Researcher: The binder covers an exposed strand edge and the neighbouring helices of an OmpA-like domain-containing protein from Gammaproteobacteria.

The target is: MLTNVASGRASLDPDFFDVITRITDVVAETPGNIVVAGHTDNIPISTQRFRSNWELSSARAVTVVHAMLSNSDLDPARVLIEGHADSNPLAPNDSRENRAKNRRVELVIERGQDEESGEVLNVSE

The starting 65-residue minibinder is: QDYPDGDFSFALVKAEKDENGVRFTFVDVEDSEEKREKAREEAIEFRKNTSDEDLESLLASLFNQ

What holds them together?

Modeller: Every structure and outcome here is computed, and none reflects a measured affinity. The binder's second strand pairs with the target's backbone along R103 to R111. Binder F8, F10, F24 and F26 cover a largely hydrophobic surface alongside, while binder D28 and E30 form salt bridges with target R60 and R103.

Researcher: What does D28E/R47L/F63Y do?

Modeller: Binder D28 contacts target R60 and R103, while the other two have no steady partner. The modelled interaction is about unchanged, so the starting design remains the reference, the best so far. E28 bridges both arginines, suggesting room for a longer acid.

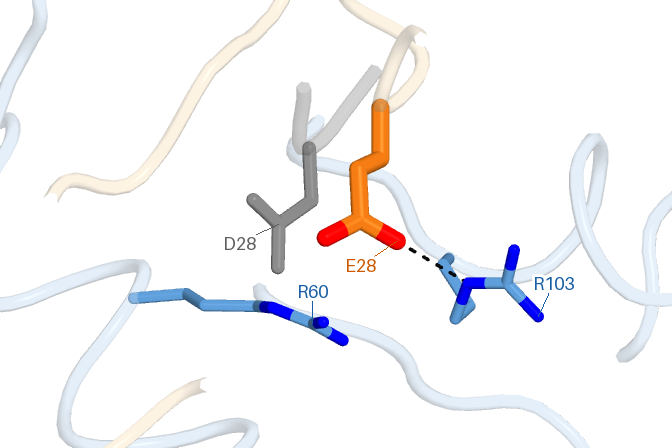
D28E beside target R60 and R103, with the old side chain gray, the new one orange and target residues blue. Here and below, any dashes link polar atoms that lie close in one sampled model; the description keeps to bonds found in a majority of the models.

Researcher: And F26I/R36H?

Modeller: Binder F26 nestles among target F16, V19, I20 and L107; binder R36 makes no lasting contact. This variant is expected to hurt. I26 keeps the backbone hydrogen bond but reaches only target F16 and V105, so it probably underfills the pocket.

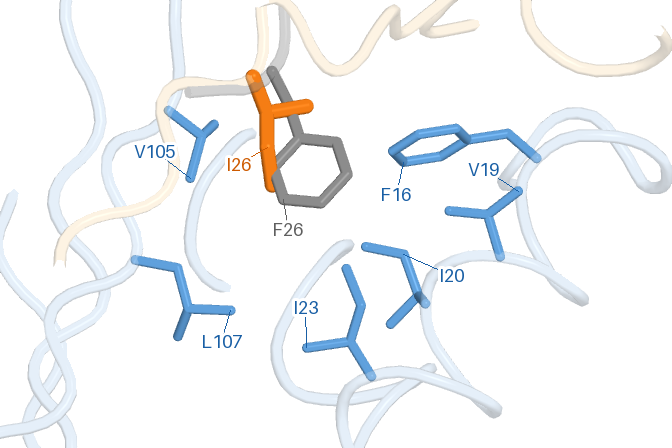
F26I among target F16, V19, I20, I23, V105 and L107.

Researcher: What about F24P/E33H/L58K?

Modeller: Binder F24 lies against target I23, L107 and I109 and bonds to L107's backbone. The other two have no stable contacts. The modelled interaction gets much weaker, and no reliable bound arrangement emerges. Proline lacks the amide hydrogen used in strand pairing, making it the likeliest cause.

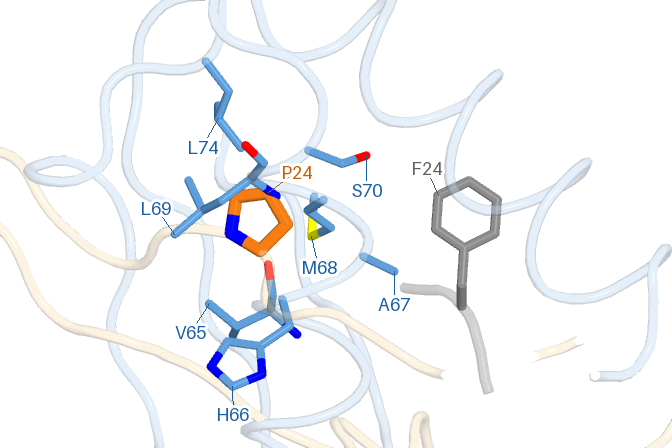
F24P laid onto the reference pose, with target V65 to S70 and L74.

Researcher: How does D5Y/V27A fare?

Modeller: Binder D5 has a backbone hydrogen bond with target R49, and binder V27 grazes target A100, K101, R103 and R104. The prediction hardly moves. Y5 loses the bond and A27 still grazes, so that loop contact appears dispensable.

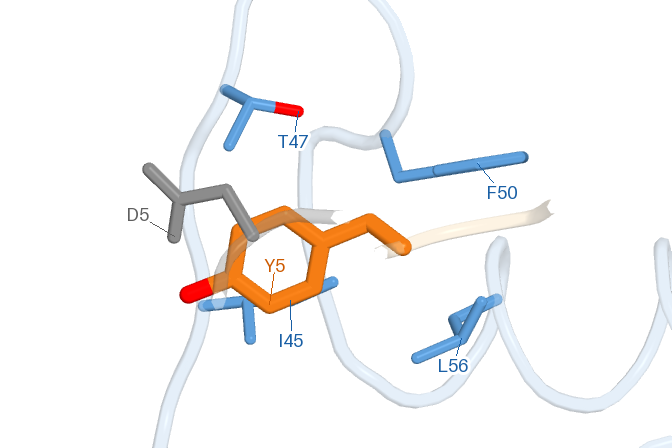
D5Y near target I45, T47, F50 and L56, with the old binder laid onto the new pose.

Researcher: And Y3L/L62S?

Modeller: Binder Y3 rests on target I45, F50 and L56, whereas binder L62 lacks a regular partner. Predicted binding stays level. L3 retains only target L56, and S62 brushes target R111, suggesting the tyrosine's wider coverage adds little.

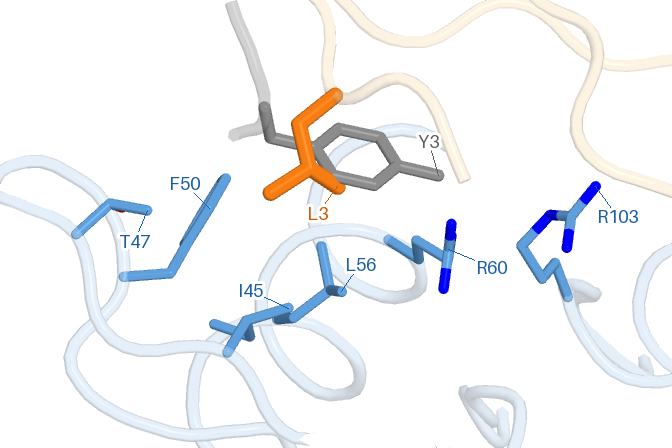
Y3L with target I45, T47, F50, L56, R60 and R103.

Researcher: What happens with S9N/G21A?

Modeller: Binder S9 skims target D13, and binder G21 skims target I109 and R111. The expected effect is neutral. N9 remains peripheral and A21 meets target E110, a gain perhaps offset by lost loop contacts.

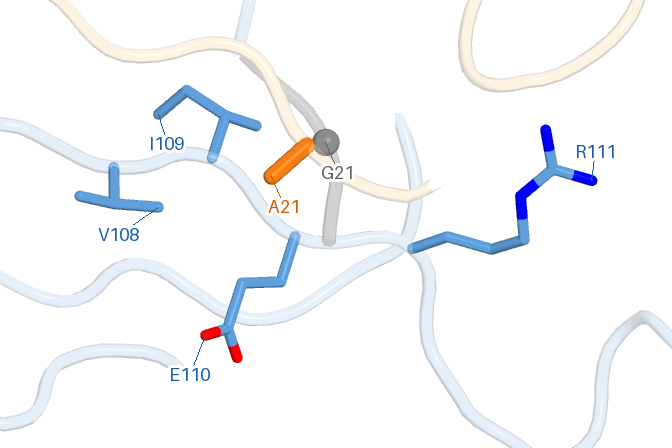
G21A beside target V108, I109, E110 and R111.

Researcher: What about A43N/R47L?

Modeller: Both sit in the binder's first helix, without steady target contacts. The modelled interaction gets stronger, and this becomes the reference. N43 hydrogen-bonds to target D15 and touches V19, while L47 settles against target D18, V19 and R22, with a backbone hydrogen bond to R22. The pair seems to seat the binder's helix against the target's. R47L made no such contacts in its earlier combination, so it may need N43.

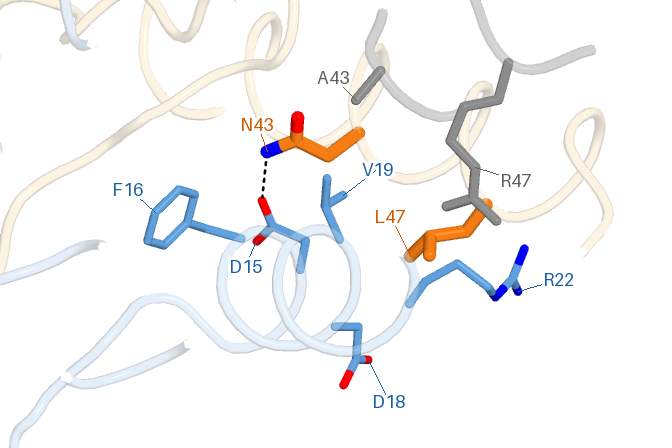
R47L and A43N with target D15, F16, D18, V19 and R22, the old binder laid onto the new pose.

Researcher: From that reference, what does L55H/L59K do?

Modeller: In the binder's second helix, L55 touches target R22 and V26, and L59 touches target V26, V27 and T30. The pair is expected to hurt. Both replacements keep only V26 from those partners, though K59 adds a salt bridge with target E29. That bridge probably cannot repay the lost hydrophobic packing.

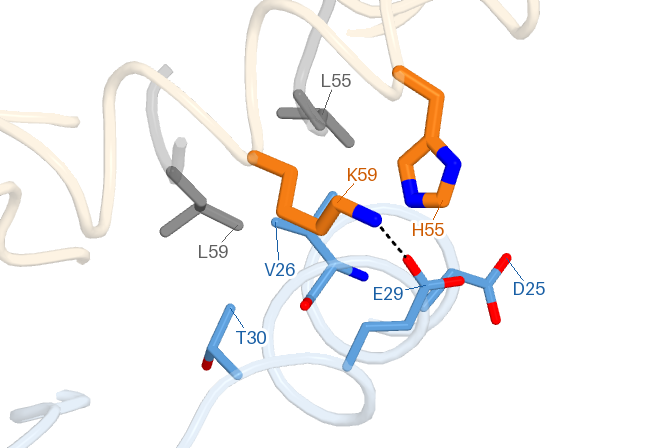
L59K and L55H with target D25, V26, E29 and T30, the old binder laid onto the new pose.

Researcher: And R36Y/R40Q/L59F?

Modeller: In the reference, binder R36 forms a salt bridge with target D13, binder R40 leans on target D15, and binder L59 covers target V26, V27 and T30. Predicted binding weakens. Y36 offers D13 only a hydrogen bond, Q40 scarcely reaches D15, and binder N43 loses its bond there. F59 adds target I109, so removing positive charge near the aspartates is a plausible cause.

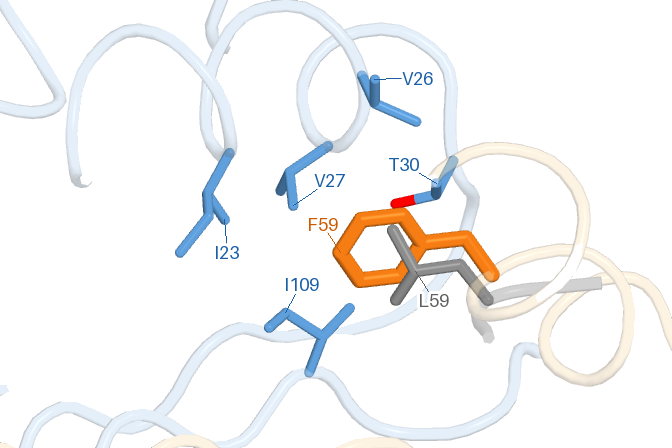
L59F among target I23, V26, V27, T30 and I109.

Researcher: How about F10L/L47R?

Modeller: Binder F10 sits against target F16, R60 and V105, and binder L47 against target D18, V19 and R22. The modelled interaction gets weaker. L10 keeps its partners, while R47 bridges to target D18 but leaves R22, and binder N43 again loses its hydrogen bond. Poorer helix seating may explain it, although the smaller L10 could contribute.

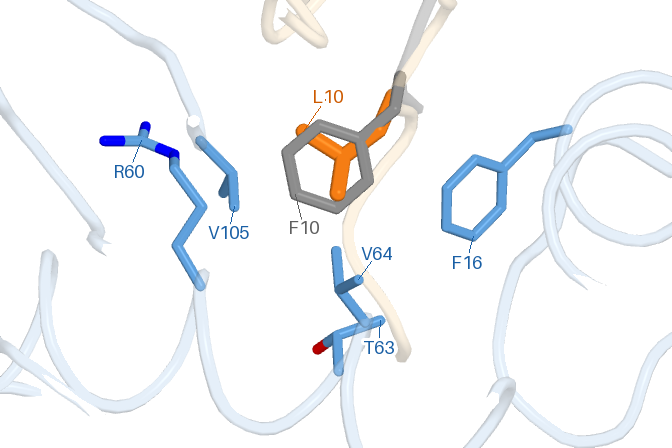
F10L with target F16, R60, T63, V64 and V105.

Researcher: And F10L/L47F/L59W?

Modeller: Binder F10 and L47 start with those same contacts, and L59 with target V26, V27 and T30. This is expected to hurt badly. The binder shifts, L10 keeps only target F16, and neither F47 nor W59 holds a contact. The larger rings may not fit where the leucines did.

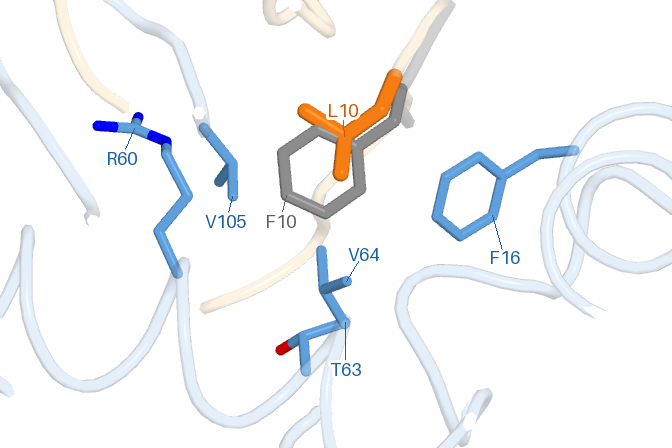
F10L beside target F16, R60, T63, V64 and V105.

Researcher: What does D7K/S9K give?

Modeller: Binder D7 touches target S11, and binder S9 hydrogen-bonds to target D13. There is little predicted difference. K7 only brushes both, and K9 forms a salt bridge with D13. Exchanging one polar contact for another in a loop probably gains little.

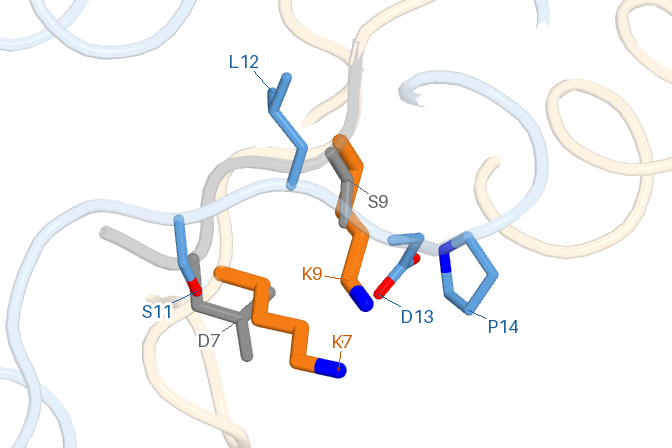
D7K and S9K near target S11, L12, D13 and P14.

Researcher: What about Y3E/F24L?

Modeller: Binder Y3 now rests on target F50, and binder F24 on target I23, L107 and I109. The computed interaction weakens. E3 hydrogen-bonds to target T47 and touches R49 and F50, while L24 keeps its partners. Binder L12 and F26 lose some packing, so the smaller side chain may loosen the surrounding interface.

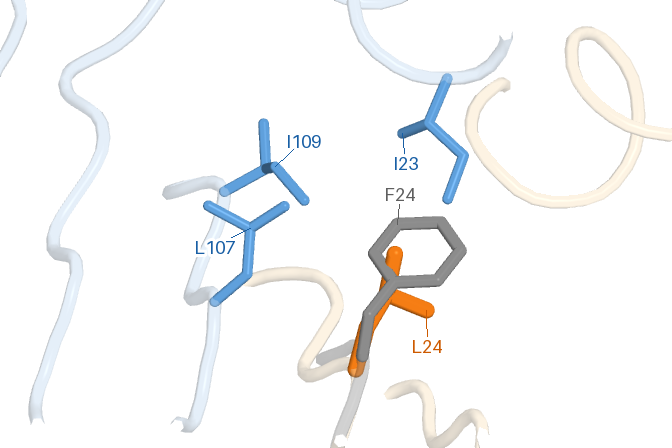
F24L with target I23, L107 and I109.

Researcher: And D7Y/E42I/F63Y?

Modeller: Binder D7 touches target S11, binder E42 has no steady partner, and binder F63 lies on target T30 and P31. The variant is expected to help and becomes the reference. Y7 keeps S11, I42 stays unengaged, Y63 keeps P31, and binder R40 gains a salt bridge with target D15. Removing two acids may suit this acidic patch, but no mutation can be credited alone.

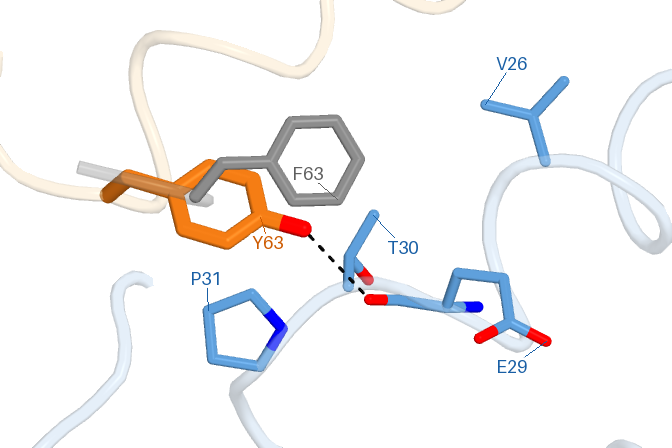
F63Y near target V26, E29, T30 and P31.

Researcher: What follows from V27L/D52S?

Modeller: Binder V27 grazes target A100, K101, R103 and R104, and binder D52 forms a salt bridge with target R22. The modelled interaction gets stronger, so both mutations carry forward. L27 packs against target K101, while S52 gives up the bridge and only skims target R22 and V26. Leucine's longer reach may help, though its effect cannot be separated from serine's.

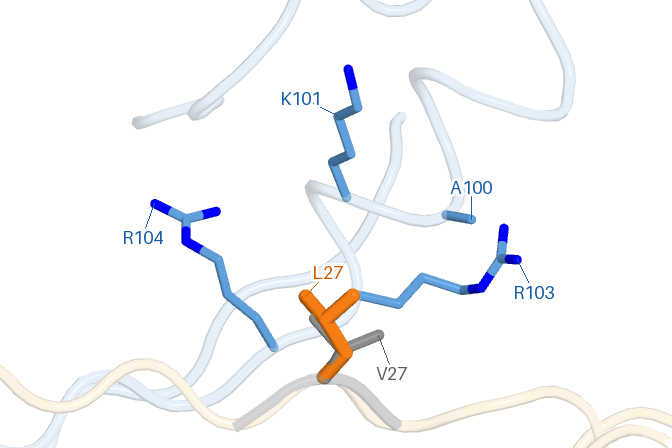
V27L beside target A100, K101, R103 and R104.

Researcher: How does A11E/F24L/Y63I compare?

Modeller: Binder A11 has no stable contact, and binder F24 touches target I23 and L107. Binder Y63 now meets target P31, R111 and G112, hydrogen-bonding to G112's backbone. Predicted binding falls sharply. E11 brushes target F16, L24 keeps its partners and adds target I109, and I63 disengages. Losing the tyrosine's contacts and placing a charge near a hydrophobic surface could both matter.

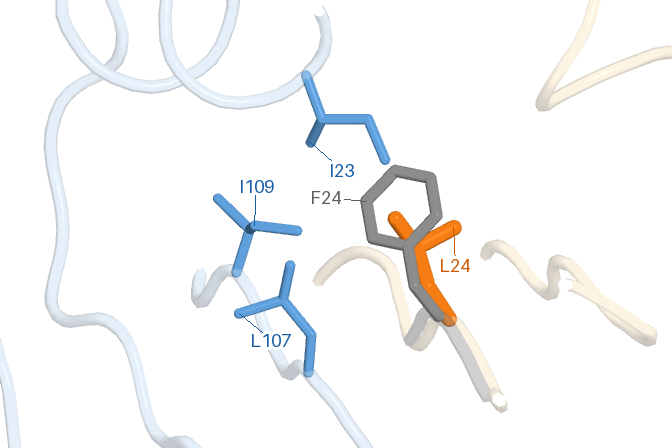
F24L against target I23, L107 and I109.

Researcher: And F24L/E56F?

Modeller: Binder F24 again starts on target I23 and L107, and binder E56 on target V26. These mutations are expected to hurt. L24 adds target I109 and F56 adds target T30, while binder F26 and L59 lose some packing. The contacts give no clear explanation. Every variant with F24L does worse, suggesting the ring matters, but it never appears alone.

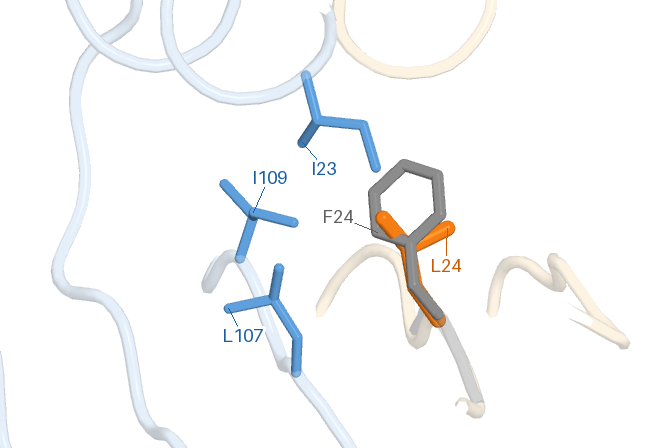
F24L alongside target I23, L107 and I109.

Researcher: Which design is best overall?

Modeller: The one carrying D7Y/V27L/E42I/A43N/R47L/D52S/F63Y. Its modelled interaction is far stronger than the starting design's, and its interface is confidently predicted.

Its sequence is: QDYPDGYFSFALVKAEKDENGVRFTFLDVEDSEEKREKAREINIEFLKNTSSEDLESLLASLYNQ

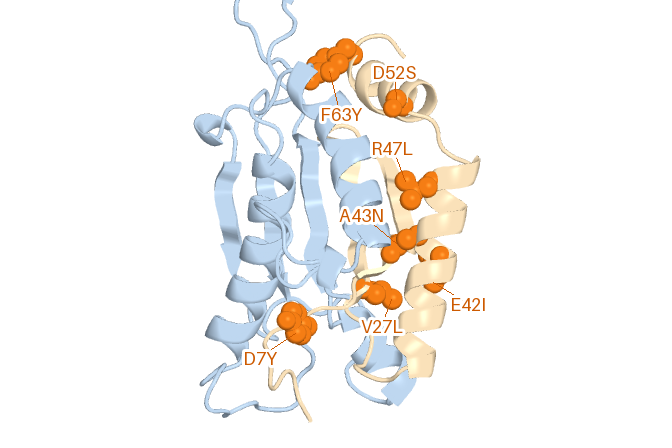
The final complex, with the target pale blue, the binder pale orange and side chains that differ from the start as orange spheres.

Researcher: So what does this target want from a binder?

Modeller: The predictions favor a strand paired along target R103 to R111, with binder phenylalanines at 8, 10, 24 and 26 covering the adjacent surface, and acids at 28 and 30 facing target R60 and R103. Along the target helix from D15 to V27, they favor binder R40 and N43 near the acidic end, followed by leucines at 47, 55 and 59. Binder L27 near target K101 and binder Y63 near target P31 and G112 also belong to favored combinations.

The binder's opening loop tolerates several substitutions. The predictions argue against proline in the pairing strand, smaller replacements for the phenylalanines at 10, 24 and 26, charged or bulky replacements for the helical leucines, and loss of the arginines near target D13 and D15. Because the mutations come in groups, each of these preferences is an inference.